Mutations in a minibinder against a LAGLIDADG homing endonuclease

The starting design was an 83-residue helical minibinder modelled against a LAGLIDADG family homing endonuclease from Methylibium sp., or possibly one domain of it. All structures and outcomes here were computed, and none comes from an assay.

Target sequence: MTSGKTPRSVSESSNSSYDDISLAWAGGFVDGEGCIHIAKQASRDRRRVSYRLGVHISQNNLPVLAHFCEAVGLQAPIYELKHVVGRRRTCYTLNYTGKFARLLIERLLPHLVRKRDEALASLDFWSHGQVGLRRGGPRGLDPALVEVREHYYQLLKQLK

Starting binder sequence: QTLWELFQQKGFDPVELFASMAKKLGISPEELMNISNEDLLAKLKEQGMPEEEAKQLVVYRDMDEEDMEENFEYIKEYFEENQ

Folding the sequences together gives this model.
């Protein structure tokens, strides 16, 4: 037990079944259609910078995204994108963030080819820039830790 | 701006989302951090949110635990400022 927090997750479906075939399909899908990234965002008050691990997949076919969740055994939010005025085709994005993005990347790693380096960099980010992260306090984060997180952010941008 | 609309916006500040969620539900940020997924789902549905939308917000809160922990003091400040 790594955190001692009460389990809150329902994202690992008790009725989902995933195996190497399903994960290989999902890995190929991420290689072709997915994005493994760190989102960097300054807070509204500019007192801190947030770094957020993510994997997202965009599709106009909603059932395919639902199938992806089943294939990897992880639920995540699906957003509707309304980007283009005058176009009637709806686009959706499936977004894994935080610890569930980490878990997804771990599950898919043996099956990734094109995005393998991004996946490895993402897991290094989790190990060196996330583990031991101090909870936010009046003084903010340790500047040395922020520099480690910034390093991985820049590395991941470079690999894209 | 409804809670659902905030959730659907790409790139919006999670501090605003989590503080607004706590405010809308009538609970503190501390309670939002620790409430079970089952109880959170029930509270969102009591507020009139359709079940599928509420399920997505529950998943979003759960998978972004590290963001909530990292930004907790800012979430509390936003919550207090936007009484």
């Amino acid at each position: 037990m790594t955190s001692g927090k009460t389990p809150r997750s329902v994202s690992e479906s008790s009725n989902s079944s995933y195996d190497d075939i399903s994960l290989a399909w999902a890995g190929g899908f991420v290689d072709g259609e997915g994005c493994i990234h760190i989102a960097k965002q300054a807070s509204r008050d500019r007192r801190r910078v947030s770094y957020r691990l993510g994997v997202h997949i965009s599709q106009n076919n909603l059932p395919v995204l639902a199938h992806f969740c089943e294939a990897v055994g992880l639920q995540a939010p699906i957003y509707e994108l309304k980007h283009v005025v005058g176009r009637r085709r709806t686009c959706y994005t499936l977004n894994y963030t935080g610890k569930f993005a980490r878990l997804l990347i771990e599950r898919l790693l043996p099956h990734l080819v094109r995005k393998r380096d991004e996946a490895l960099a993402s897991l290094d980010f989790w190990s060196h820039g996330q583990v031991g992260l101090r909870r936010g306090g009046p003084r903010g984060l340790d500047p040395a830790l922020v520099e480690v997180r910034e390093h991985y952010y820049q590395l991941l941008k470079q690999l894209k | 701006q409804t809670l659902w609309e905030l959730f659907q916006q790409k790139g919006f500040d999670p501090v605003e989302l989590f503080a607004s969620m706590a405010k809308k539900l009538g609970i503190s940020p501390e309670e939002l951090m620790n409430i079970s997924n089952e109880d959170l789902l029930a509270k969102l549905k009591e507020q009139g949110m359709p079940e599928e939308e509420a399920k997505q917000l529950v998943v979003y809160r759960d998978m972004d635990e590290e963001d909530m922990e990292e930004n907790f003091e800012y979430i509390k400040e936003y919550f207090e400022e936007n009484q």

The binder made most of its contacts through its fifth helix, whose acidic side chains met the target's Arg8, Arg47, Arg48, Arg52, Lys99, Arg135 and Arg149. Binder Phe7, Val59, Tyr60 and Met63 gathered around target Pro77. Each variant was made from the current lead, initially the starting design, and compared with it.

Variant 1 was M63L+E66M+D67R, all in the fifth helix. Met63 had rested against target Pro77, Thr97 and Phe100, Glu66 had lain on target Trp126, and Asp67 had formed a salt bridge with target Arg52. The variant ranked far lower and could not be placed reliably. An arginine facing Arg52 may have been repelled, though any of the mutations could have contributed.

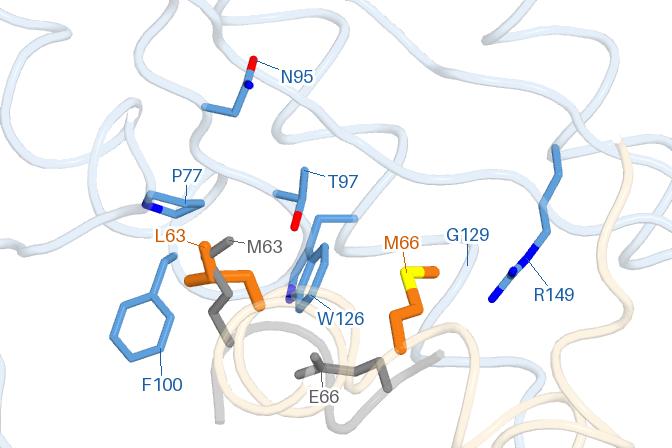
M63L and E66M near target Pro77, Thr97, Phe100 and Trp126, with old side chains gray, new ones orange and target residues blue. The close-ups each come from a single predicted structure, whose polar contacts are dashed; the text follows the consensus of the predictions, so the two can differ.

Variant 2, F7M+E77I+Y78N, replaced first-helix Phe7, which lay against target Pro77 and Tyr79, and the fifth helix's Glu77 and Tyr78. Glu77 had paired with target Arg47, close to the like-charged Asp45, and Tyr78 had grazed target Arg44. The predicted loss was large, and no dependable pose emerged. Removing aromatic packing and a salt bridge together may explain it.

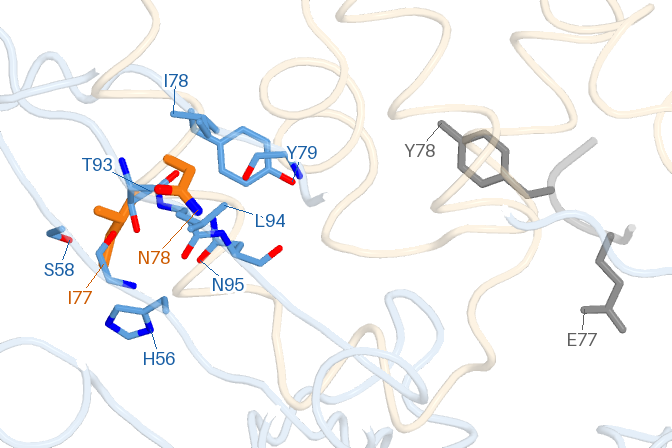
Y78N and E77I overlaid on the earlier pose, with target His56, Pro77, Tyr79 and Asn95.

In variant 3, E69L removed a fifth-helix salt bridge to target Arg135. This was predicted to diminish binding sharply, leaving the binder's position uncertain. Leucine cannot offset an arginine's charge, which probably mattered on so basic a surface.

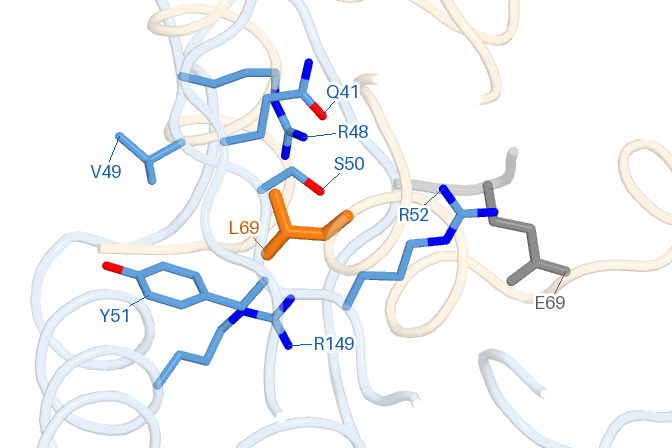
E69L overlaid on the earlier pose, with target Arg48, Arg52 and Arg149.

Variant 4, M63I+D64Q, altered Met63 on its Pro77–Phe100 target patch and neighboring Asp64, which had paired with target Arg52 and hydrogen-bonded to target Thr97. It was a much poorer predicted binder, without a credible pose. Branched isoleucine may have fitted badly, but its effect could not be separated from that of glutamine.

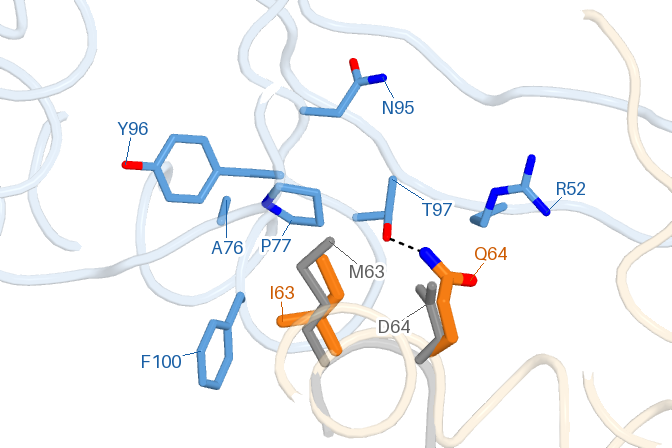
M63I and D64Q beside target Arg52, Pro77, Thr97 and Phe100.

Variant 5 carried Y74K, late in the fifth helix, where the tyrosine had leaned on target Asp45, Arg47 and Arg48. The mutation was expected to hurt greatly, and the model found no convincing placement. Aromatic rings stack well against arginine, whereas lysine probably brought unwelcome positive charge to this loop.

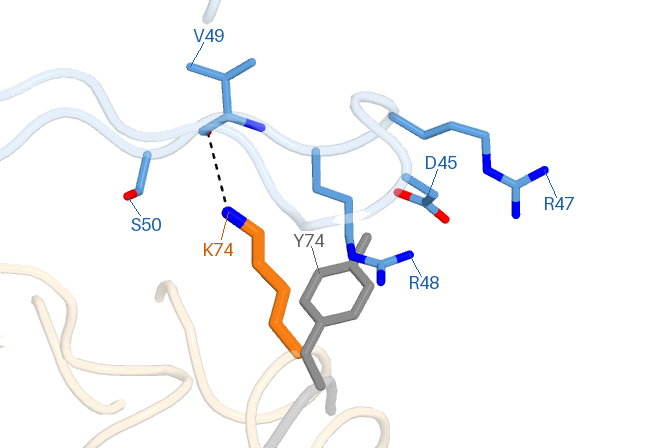
Y74K beside target Asp45, Arg47 and Arg48.

Variant 6 was Q56K+D62E, both in the fifth helix. Gln56 had touched target Pro77 and hydrogen-bonded to the backbone of target Ile78, while Asp62 had only skirted target residues 8–11, Lys99 and Phe100. The pair ranked far higher and became the current lead. Glu62 hydrogen-bonded to target Ser13 and lay against Phe100, plausibly because glutamate reaches further than aspartate. Lys56 made only glancing contact. Elsewhere, binder Gln8 met target Tyr79, while binder Tyr60 left target Pro77, Asp67 lost its salt bridge and Asn71 lost a hydrogen bond to target Arg48.

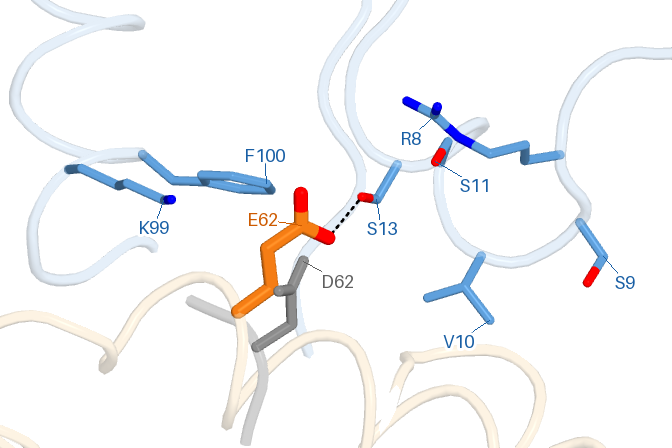
D62E among target Ser11, Ser13, Lys99 and Phe100.

Variant 7 added F12H+D64N+N71D. Loop residue Phe12 had made a backbone hydrogen bond to target Gln41. In the fifth helix, Asp64 had paired with target Arg52 and Asn71 had brushed target Arg48. The result was a predicted gain, and all three mutations were carried forward. Asp71 took over the salt bridge to Arg52, Asn64 hydrogen-bonded to target Thr97, and His12 touched the target only lightly. Binder Pro14 settled against Arg52 as Asp67 moved off it, and binder Gln8 left target Tyr79. Relocating the negative charge may have served both Arg52 and Thr97, although no mutation was tested alone.

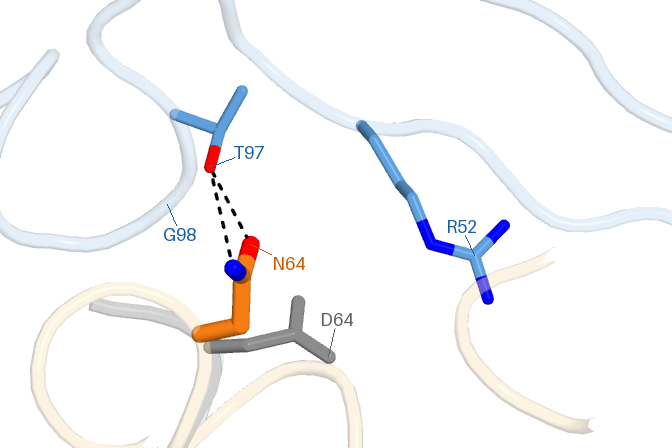
D64N beside target Arg52, Thr97 and Gly98.

Variant 8 was D13F+E30D+E70K. Loop residue Asp13 had grazed target Gln41, and third-helix Glu30 had no lasting contact. Fifth-helix Glu70 had paired with target Arg149, touched Leu141 and shared a backbone hydrogen bond with Gly136. The variant ranked much lower. Lys70 kept the backbone bond and lay against target Leu133 and Arg149, Phe13 only brushed target Arg52, and Asp30 remained out of contact. Turning a salt bridge into a meeting of positive charges was the likeliest cause.

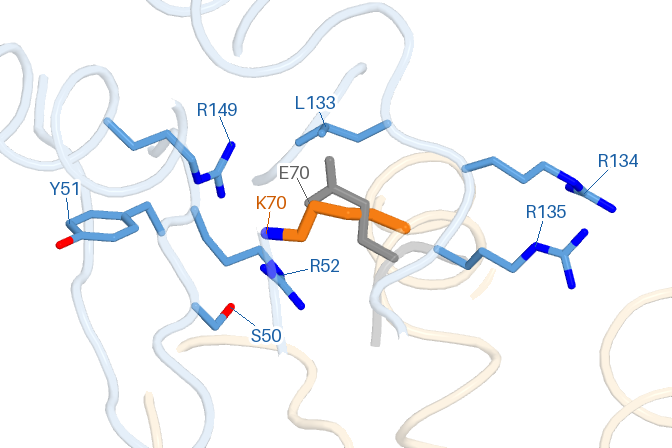
E70K near target Leu133, Arg135 and Arg149.

Variant 9, Q8W+D13S, changed first-helix Gln8, then at the edge of target Tyr79 and Glu80, and Asp13 near target Gln41. Predicted binding was essentially unchanged, and the current lead was retained. In a shifted pose, Trp8 lay on target Tyr79 and Asn95, and Ser13 on Gln41. Binder Trp4 also reached Tyr79, but binder Phe7 lost both that residue and target Pro77. The new contacts apparently just replaced the old.

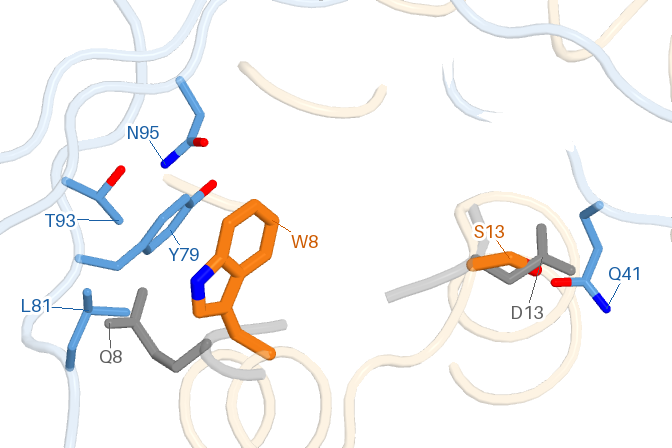
Q8W and D13S near target Gln41, Tyr79 and Asn95, with the old binder overlaid on the new pose.

Variant 10 carried M63Q alone. In the current lead, Met63 rested on target Pro77 and Phe100 and made a backbone hydrogen bond with target Lys99. This was a poorer predicted binder. Gln63 kept the Phe100 and Lys99 contacts and hydrogen-bonded to target Thr97, but no longer covered Pro77. Polar bonds seemingly did not compensate for the lost nonpolar packing.

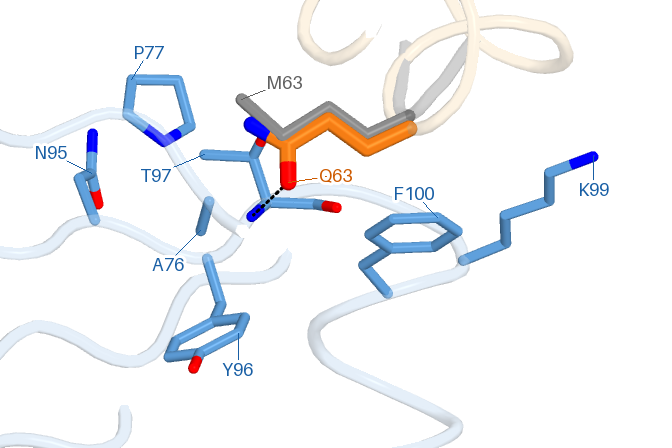
M63Q among target Pro77, Thr97, Lys99 and Phe100.

Variant 11, E30K+E65N+F72Q, changed the noncontacting Glu30 and two fifth-helix residues: Glu65, paired with target Lys99, and Phe72, resting on target Arg135. A large predicted loss followed, with no trustworthy pose. Giving up both a salt bridge and an aromatic contact, while making the binder less negative, may have been responsible.

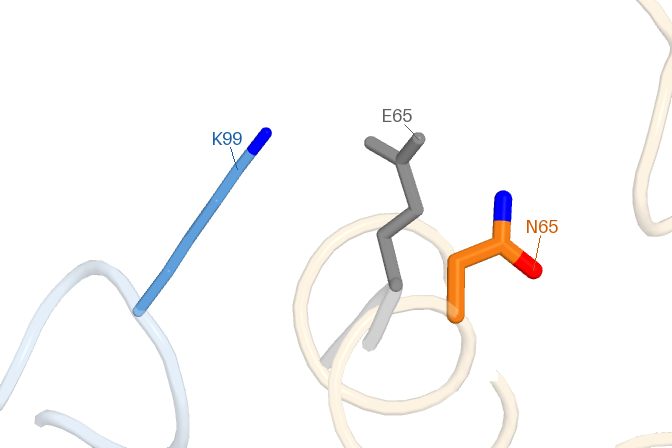
E65N overlaid on the earlier pose, beside target Lys99.

In variant 12, M63T replaced the methionine lying on target Pro77 and Phe100. It was predicted to diminish binding greatly, and the complex was left poorly defined. Threonine is short, branched and polar, and probably could not span a patch that the longer glutamine had partly covered.

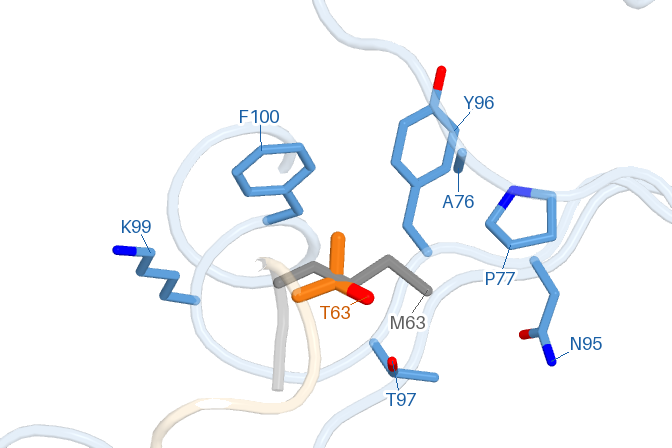
M63T overlaid on the earlier pose, with target Pro77, Thr97 and Phe100.

Variant 13 combined F7L+M63Q+E69A. Phe7 had lain on target Pro77 and Tyr79, Met63 on Pro77 and Phe100, and Glu69 had paired with target Arg135. It ranked far lower. Gln63 behaved as before, while Leu7 and Ala69 kept only faint contact with Tyr79 and Arg135, respectively. The drop exceeded that of M63Q alone, suggesting an added cost from losing the ring, the charge or both.

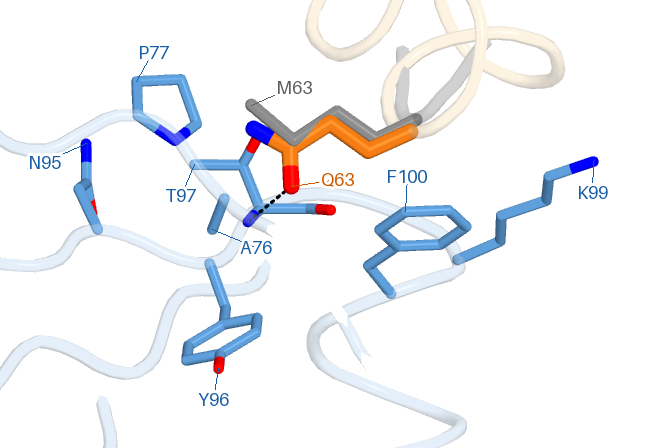
M63Q with target Pro77, Tyr96, Thr97 and Phe100.

Variant 14 was E62Y+E77I. Glu62 had rested on target Phe100, and Glu77 had no persistent contact in the current lead. Together they were expected to hurt substantially. Tyr62 lay against target Lys99 and Phe100, and Ile77 against target Pro138. The contacts did not explain the loss, though removing two negative charges near a basic surface might.

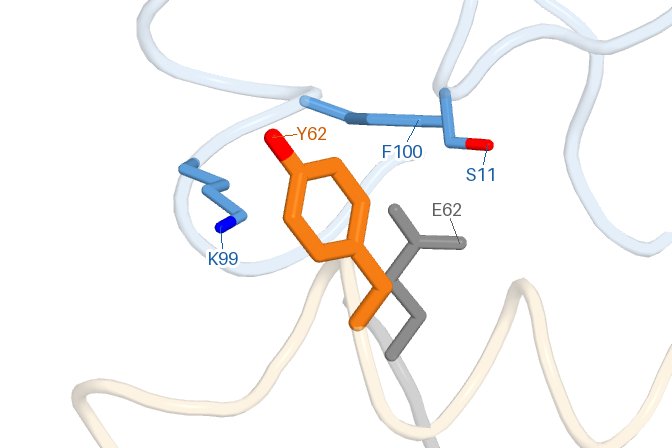
E62Y beside target Ser11, Lys99 and Phe100.

Variant 15, K56Q, restored the original residue where Lys56 had just skimmed target Pro77. It was predicted to boost binding and became the current lead. Gln56 again lay on Pro77 and hydrogen-bonded to the Ile78 backbone, a role well suited to an amide. Binder Tyr60 returned to Pro77, and binder Gln8 engaged target Tyr79 and the Glu80 backbone. This suggested that D62E had driven the gain in variant 6.

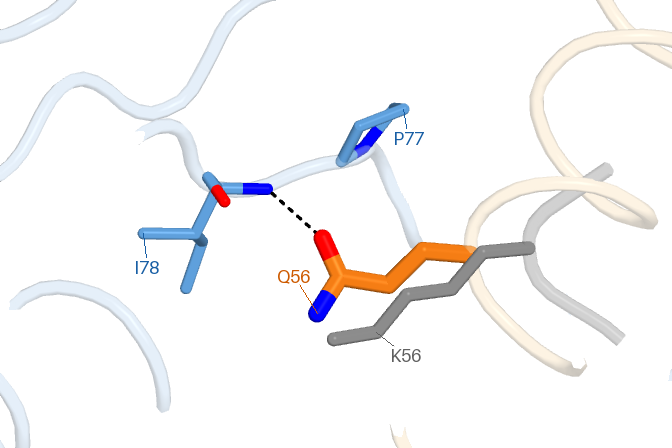
K56Q beside target Pro77 and Ile78.

Variant 15 was the best design overall. It differed from the start by F12H+D62E+D64N+N71D and was a far better predicted binder, with a confidently modelled interface.

Final binder sequence: QTLWELFQQKGHDPVELFASMAKKLGISPEELMNISNEDLLAKLKEQGMPEEEAKQLVVYREMNEEDMEEDFEYIKEYFEENQ

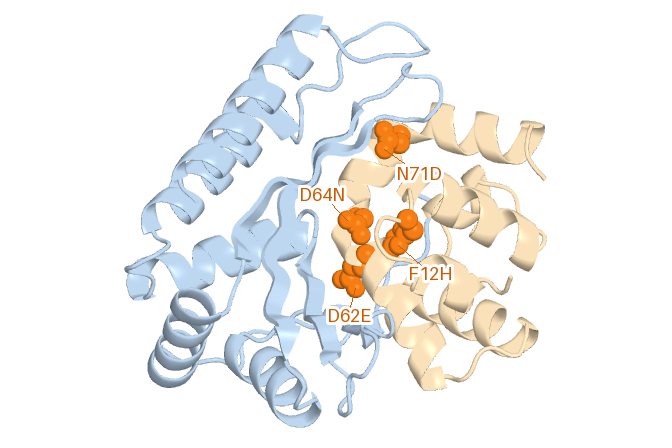
The final complex, with the target pale blue, the binder pale orange and side chains that differ from the start as orange spheres.

The predictions favored a binder that covered the target's Pro77, Tyr79 and Phe100 and met the surrounding basic residues with acids. The clearest preferences, from single mutations, were for a long, flexible, nonpolar methionine at binder position 63, an amide at 56 to bond with the target's Ile78 backbone, and an aromatic ring at 74 against target Arg48. Glutamate was also preferred to leucine at 69, although its salt bridge was not evident in the final model.

Combined mutations gave less direct support for binder Phe7 on target Pro77 and Tyr79, Glu62 reaching Ser13 and Phe100, and Asn64 bonding to Thr97. The same held for the acids: binder Glu65 with target Lys99, Asp67 and Asp71 with Arg52, Glu70 with Arg149, and Glu77 with Arg47. The predictions argued against positive charge facing the target's arginines, short or polar side chains at 63, and trading acids for hydrophobic residues merely to add contact.